Target, phage tail assembly chaperone family protein (TAC) from Microbulbifer, possibly one domain of it: MELTIESLQQQGAFSGPPVERAITWKQGEQELTATVYVRRLSYHSAVSDVAALRGEGDVIAGRIAACIVDVEGKPVFTPKDITGEADPERGPLNANLTQALLLEIGAVNNLGKTPSSVS
Starting binder, a nanobody: QVQLQESGGGLVQAGSSLRLACAATGSIENLFSMGWYRQAPGKQRGMVAIIIGNFSPFYADSVKGRFTISRDNAKNTVYLQMNSLKPEDTATYYCHAATGFGFFGYSDADNYWGQGTQVTVSS

Numbering runs sequentially along each chain, not by an antibody scheme. Every structure and every verdict on binding here is computed; nothing has been measured in a lab.

In the starting model, the nanobody covers a largely greasy patch of the target. One side is helical, with Val59, Ile60 and Arg63. Another helix offers Gln99, Leu102 and Leu103, and a loop follows with Gly112 and Thr114. Binder residues Phe55 and Phe58 in CDR2 and Phe103 and Phe104 in CDR3 supply much of the contact. Tyr106, also in CDR3, reaches target Asp49.

Each step tests one or more mutations on the parent, the best design so far. The starting binder is the first parent.

## Step 1: Tyr106 to Leu

This mutation swaps a CDR3 tyrosine for leucine. The variant is predicted to bind far more weakly, so the parent stays. In the parent, Tyr106 packs against target Asp49 and hydrogen-bonds to it. Leucine cannot make that bond, which may be part of the problem, but the variant's pose is too uncertain to show new contacts.

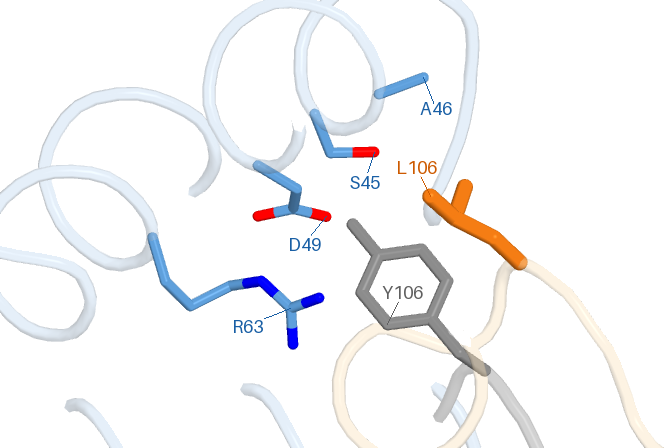
Close-up of Tyr106 to Leu near target Ser45, Ala46, Asp49 and Arg63, with the old side chain gray, the new one orange and the target's residues blue. The close-ups each come from a single predicted structure, whose polar contacts are dashed; a bond that most other predictions lack is treated as absent in the text.

## Step 2: positions 58, 100 and 106

Three mutations arrive together: Phe58 to Trp in CDR2, with Gly100 to Glu and Tyr106 to Leu in CDR3. The trio is predicted to bind more tightly and becomes the new parent. The binder shifts on the target. Glu100, where glycine made no steady contact, now packs on target Ile60 and Arg63 and forms a salt bridge with Arg63, a natural match of opposite charges. Leu106 settles against Leu41 and Ser45, while Trp58 keeps only the Leu103 part of the old Phe58 contact. The gain belongs to the set: Leu106 alone did not help the starting design, and the other two are not isolated.

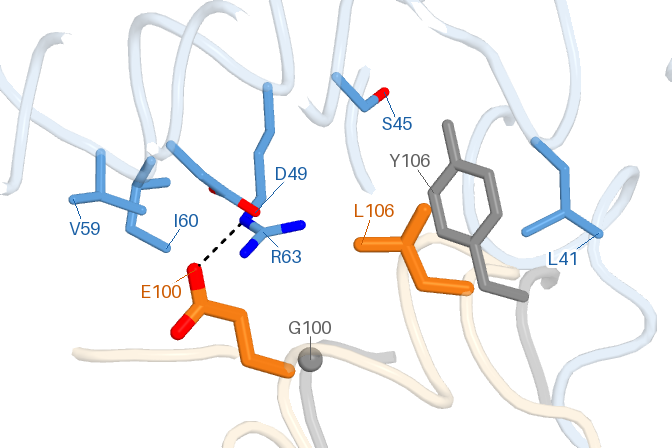
Close-up of Tyr106 to Leu and Gly100 to Glu, the old binder laid onto the new pose, with target Leu41, Ser45, Asp49, Val59, Ile60 and Arg63.

## Step 3: Phe104 to Gly

Here a CDR3 phenylalanine loses its whole side chain. The prediction is weaker binding, and the parent is kept. Phe104 packs on target Arg63, Leu102 and Ile105, and its backbone hydrogen-bonds to Asn109. Gly104 retains only a backbone hydrogen bond, now to Arg63, and the pose moves. Losing a large aromatic group from a mostly greasy spot probably costs more than the new contacts elsewhere return.

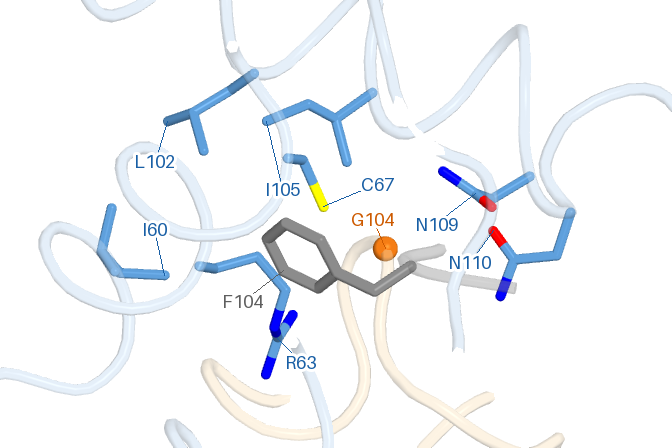
Close-up of Phe104 to Gly with target Ile60, Arg63, Cys67, Leu102, Ile105, Asn109 and Asn110.

## Step 4: positions 32, 56 and 98

The mutations are Phe32 to Leu in CDR1, Ser56 to Gly in CDR2 and Ala98 to Leu in CDR3. Together they are predicted to bind far more weakly, leaving the parent in place. In the parent, Phe32 packs on target Ile60, the backbone of Ser56 hydrogen-bonds to Gln99, and Ala98 only grazes Leu111. With no reliable pose for the variant, the contacts cannot say which change matters.

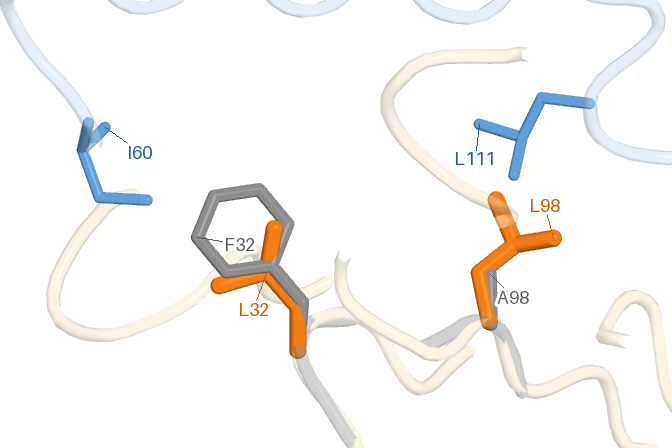
Close-up of Phe32 to Leu and Ala98 to Leu, the variant laid onto the earlier design's pose, with target Ile60 and Leu111.

## Step 5: positions 32, 56 and 101

This step combines Phe32 to Arg, Ser56 to Arg and Phe101 to Asn, the last in CDR3. The result is predicted to bind more weakly than the parent, which remains. Arg32 still packs on target Ile60. Arg56 adds a hydrogen bond to Asn96 and keeps the backbone bond to Gln99. Asn101 trades packing on Arg63 for a hydrogen bond to it, and Glu100 no longer packs on Ile60. Swapping two aromatic side chains for polar ones may explain the loss, though the trio cannot be untangled.

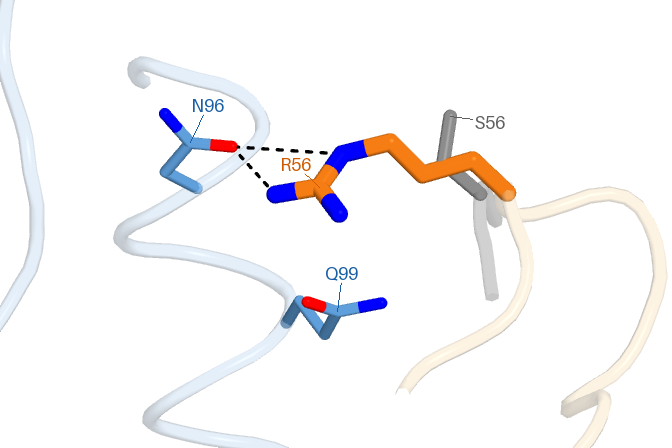
Close-up of Ser56 to Arg with target Asn96 and Gln99.

## Step 6: Asn111 to Leu

A single polar residue in CDR3 becomes greasy. This variant is predicted to bind more tightly and takes over as the parent. Position 111 itself changes little, moving from light contact with target Leu111 and Gly112 to light contact with Asn110 and Leu111. The clearer gains are nearby: binder His96 hydrogen-bonds to the backbone of target Leu111, and Asp108 forms a salt bridge with Lys113. The leucine may favor this arrangement indirectly.

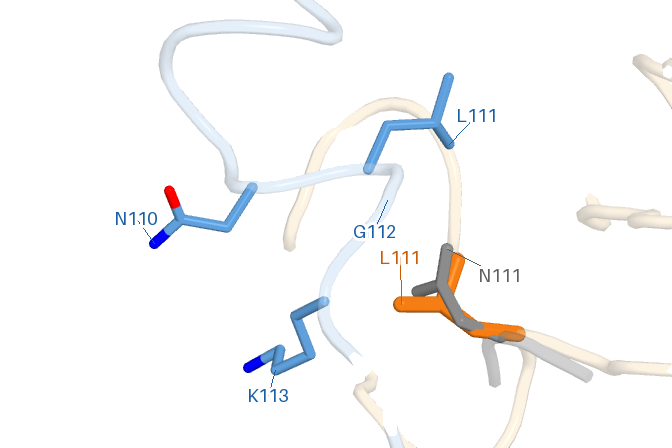
Close-up of Asn111 to Leu with target Asn110, Leu111, Gly112 and Lys113.

## Step 7: positions 105, 106 and 111

Three CDR3 mutations are tried at once: Gly105 to Ala, Leu106 to Ile and Leu111 to Ile. Predicted binding falls far below the parent's, so none is carried forward. The pose shifts. Ile106 leaves target Leu41 and Ser45 for Leu53, Ala105 packs on Leu111, and Ile111 has no steady contact. Phe32 also loses its packing on Ile60 and Leu102. Even small changes of shape may matter in this stretch, but their effects are not separated.

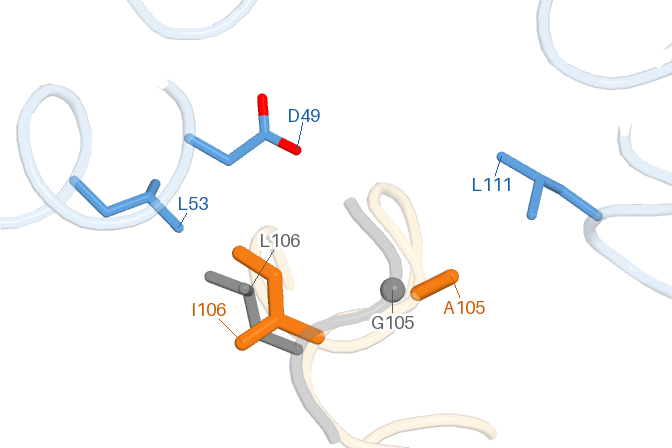
Close-up of Leu106 to Ile and Gly105 to Ala, the old binder laid onto the new pose, with target Asp49, Leu53 and Leu111.

## Step 8: Phe104 to Gln

Position 104 is tested again, now with a polar side chain. The variant is predicted to bind far more weakly, and the parent holds. Phe104 packs on target Ile60, Arg63, Ile64, Leu102 and Ile105. Glutamine, like glycine before it, has no aromatic ring to fill that mostly greasy site, a likely reason for the drop. No dependable pose shows what Gln104 does instead.

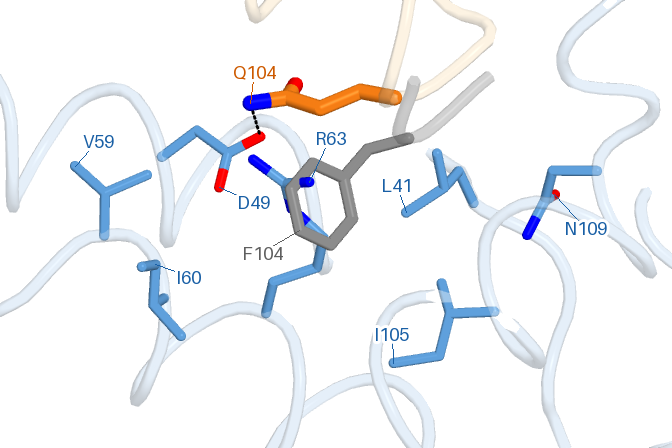
Close-up of Phe104 to Gln with target Leu41, Asp49, Val59, Ile60, Arg63, Ile105 and Asn109.

## Step 9: Ala98 to Tyr

This mutation puts a large aromatic residue in place of a small one in CDR3. It is predicted to bind far more weakly, so alanine stays. Ala98 makes only slight contact with target Leu111. Tyrosine is much bigger and may not fit there, but the model gives no trustworthy pose to confirm it.

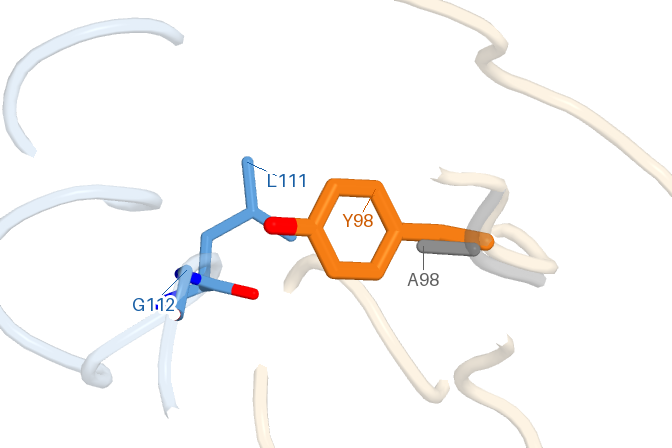
Close-up of Ala98 to Tyr, the variant laid onto the earlier design's pose, with target Leu111 and Gly112.

## Step 10: positions 56, 96 and 111

Ser56 to Leu, His96 to Asn and Leu111 to Phe are made together. The combination is predicted to bind far more weakly; the parent is unchanged. In that parent, His96 packs on target Leu111 and hydrogen-bonds to its backbone. The smaller asparagine may not replace both contacts, but the variant's pose is unclear and the three effects are mixed.

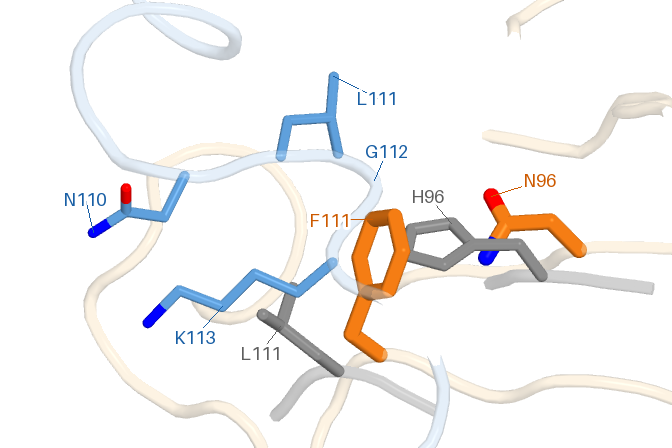
Close-up of Leu111 to Phe and His96 to Asn with target Asn110, Leu111, Gly112 and Lys113.

## Step 11: positions 56, 100 and 103

The set is Ser56 to Thr, Glu100 to Thr and Phe103 to His. It is predicted to bind far more weakly, and the parent remains. Thr56 keeps the backbone hydrogen bond to target Gln99. His103 gains hydrogen bonds but gives up packing on Leu102 and Leu111. Thr100 has no charge, so the salt bridge with Arg63 goes, a plausible contributor to the loss.

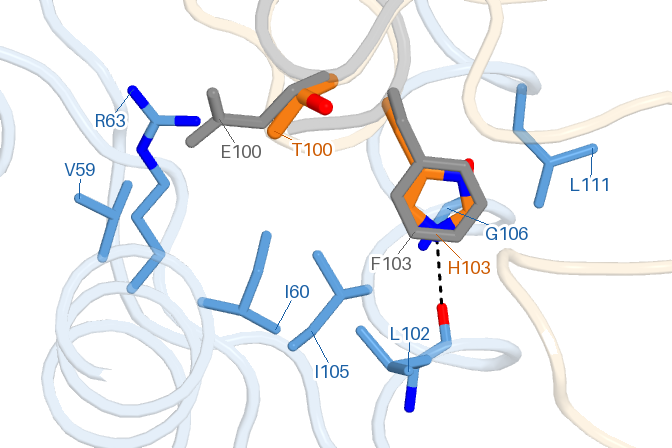
Close-up of Phe103 to His and Glu100 to Thr with target Val59, Ile60, Arg63, Leu102, Ile105, Gly106 and Leu111.

## Step 12: Pro57 to Ser

One CDR2 proline becomes serine. Predicted binding is far weaker, and the proline is retained. Pro57 has only a light touch on target Gln99, and the variant has no clear pose, so the contacts do not explain so large a drop.

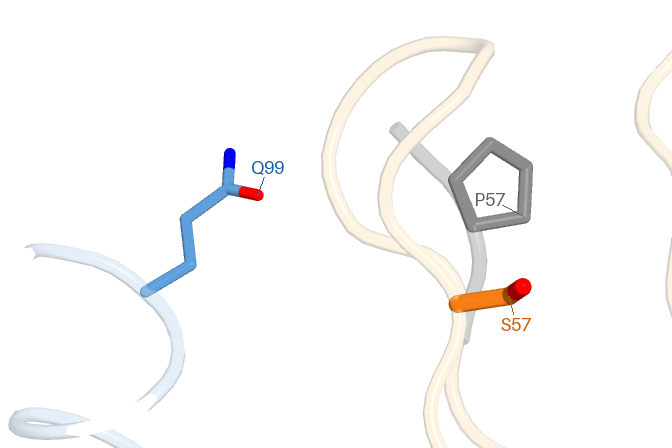
Close-up of Pro57 to Ser with target Gln99.

## Step 13: positions 32, 103 and 106

Phe32 to Leu, Phe103 to Trp and Leu106 to Tyr are combined. The variant is predicted to bind more weakly than the parent, which stays. Trp103 and Tyr106 both gain contacts, with Tyr106 now hydrogen-bonding to target Arg63 and the backbone of Ser45. Leu32 keeps Ile60 but loses Leu102, and Ile52 also loses its packing on Leu102. The added contacts leave the weaker prediction largely unexplained.

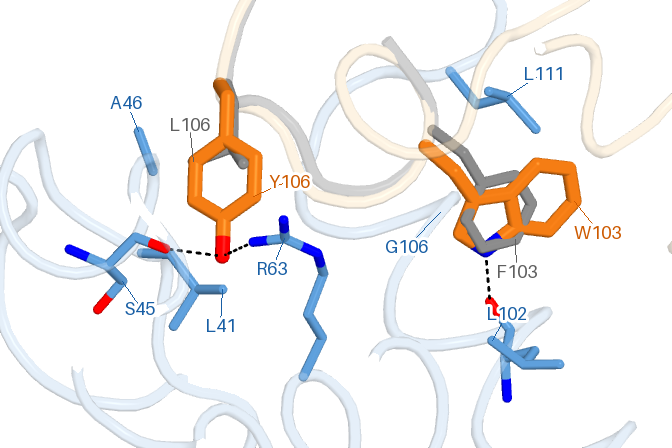
Close-up of Phe103 to Trp and Leu106 to Tyr with target Leu41, Ser45, Ala46, Arg63, Leu102, Gly106 and Leu111.

## Step 14: positions 105, 106 and 111

This time the mutations are Gly105 to Pro, Leu106 to Met and Leu111 to Val. They are predicted to bind far more weakly as a group, and the parent carries on. Its Leu106 packs on target Leu41 and Ser45, while Gly105 and Leu111 touch the target lightly. Proline is more rigid than glycine and may disturb the loop, but without a clear pose that remains a guess.

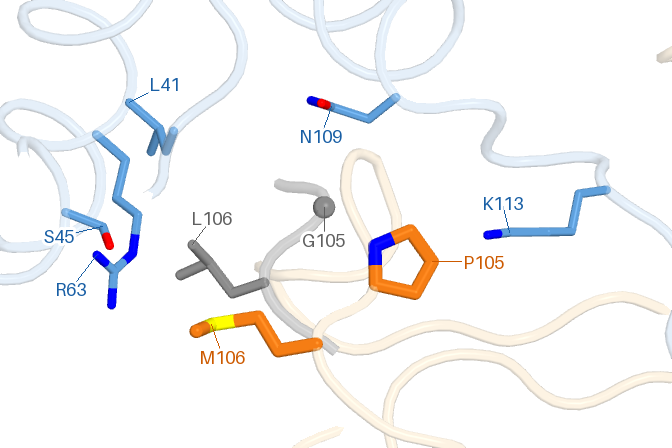
Close-up of Leu106 to Met and Gly105 to Pro, the variant laid onto the earlier design's pose, with target Leu41, Ser45, Arg63, Asn109 and Lys113.

## Step 15: Phe103 to Trp

Tryptophan at 103 is now tested by itself. It is predicted to bind more weakly, so phenylalanine keeps its place. Trp103 hydrogen-bonds to the backbone of target Leu102 but no longer packs on Leu111. Nearby, His96 loses both its contacts with Leu111, and Tyr37 loses Gly112. The larger side chain may crowd out these neighbors.

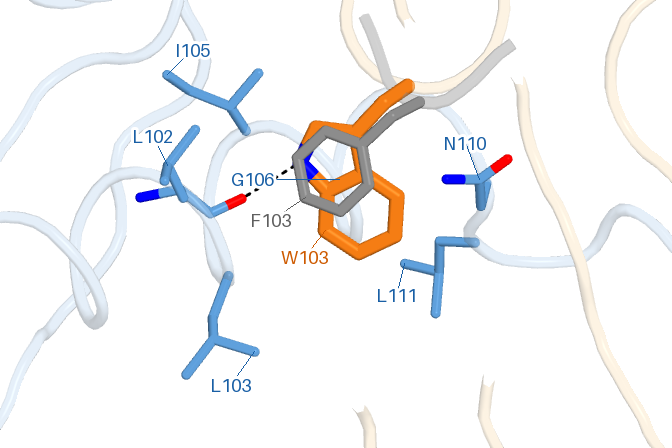
Close-up of Phe103 to Trp with target Leu102, Leu103, Ile105, Gly106, Asn110 and Leu111.

## Step 16: positions 55, 58 and 100

Phe55 to Leu and Trp58 to Met alter CDR2, and Glu100 to Ser alters CDR3. The trio is predicted to bind far more weakly, and the parent is kept. Phe55 packs on target Ala95, Thr98, Gln99 and Leu102; Leu55 holds only Gln99. Met58 still reaches Leu103 and adds Gln99. Ser100 hydrogen-bonds to Arg63 but cannot form a salt bridge. Reduced aromatic contact and lost charge pairing both could contribute.

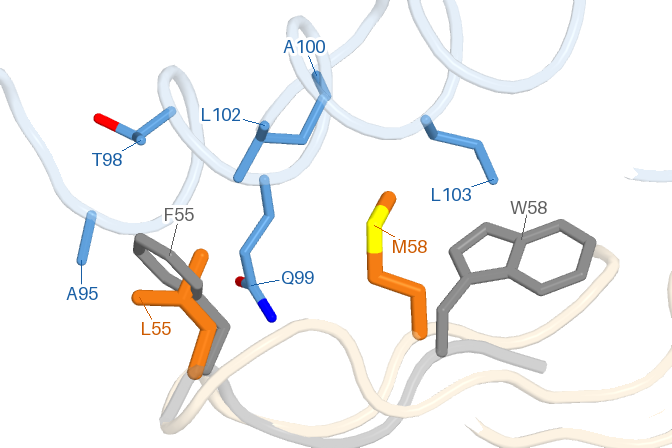
Close-up of Phe55 to Leu and Trp58 to Met with target Ala95, Thr98, Gln99, Ala100, Leu102 and Leu103.

## Step 17: positions 55, 58 and 100

Phe55 to Leu and Trp58 to Met return, now with Glu100 to Gly. Again the variant is predicted to bind far more weakly, and the parent is unchanged. Glycine has no side chain to pair with target Arg63, which probably hurts, but no firm pose emerges and the three mutations remain entangled.

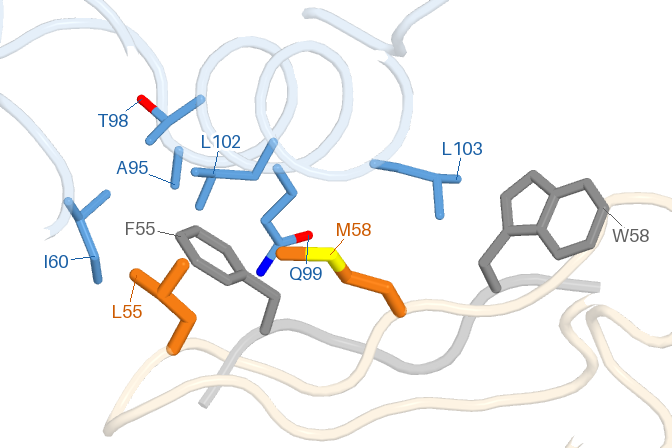
Close-up of Phe55 to Leu and Trp58 to Met with target Ile60, Ala95, Thr98, Gln99, Leu102 and Leu103.

## The final design

The best design is the one from step 6, carrying Phe58 to Trp, Gly100 to Glu, Tyr106 to Leu and Asn111 to Leu. It is predicted to bind far more tightly than the starting binder, though confidence in its modelled interface is only moderate.

Final binder: QVQLQESGGGLVQAGSSLRLACAATGSIENLFSMGWYRQAPGKQRGMVAIIIGNFSPWYADSVKGRFTISRDNAKNTVYLQMNSLKPEDTATYYCHAATEFGFFGLSDADLYWGQGTQVTVSS

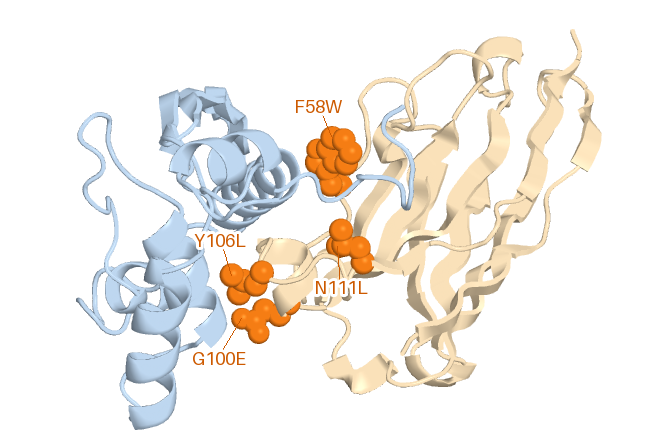
The whole final complex, with the target pale blue, the binder pale orange and the side chains that differ from the start shown as orange spheres.

## What this target wants from a binder

The predictions favor an aromatic, greasy core with charges placed at its edges. Phe104 has the clearest support: glycine and glutamine, each tested alone, both lower predicted binding against the Ile60, Arg63 and Leu102 surface. Phe103 also looks well suited, since tryptophan alone is predicted to be weaker. Phe55 and Trp58 seem worth keeping, although their replacements were tested only in groups.

At position 100, a negative side chain suits target Arg63. Threonine, serine and glycine all appear in weaker sets, but never alone. Asp108 can pair similarly with target Lys113, though it was never mutated.

Leucine is favored at 111 over asparagine. At 106 it depends on context: it fails alone on the starting design but belongs to the improved trio. Small Ala98 and Pro57 are best left alone, as Ala98 to Tyr and Pro57 to Ser each sharply reduce predicted binding. Above all, the predictions caution against judging a mutation by added contacts, because Trp103 gains a hydrogen bond and still falls behind.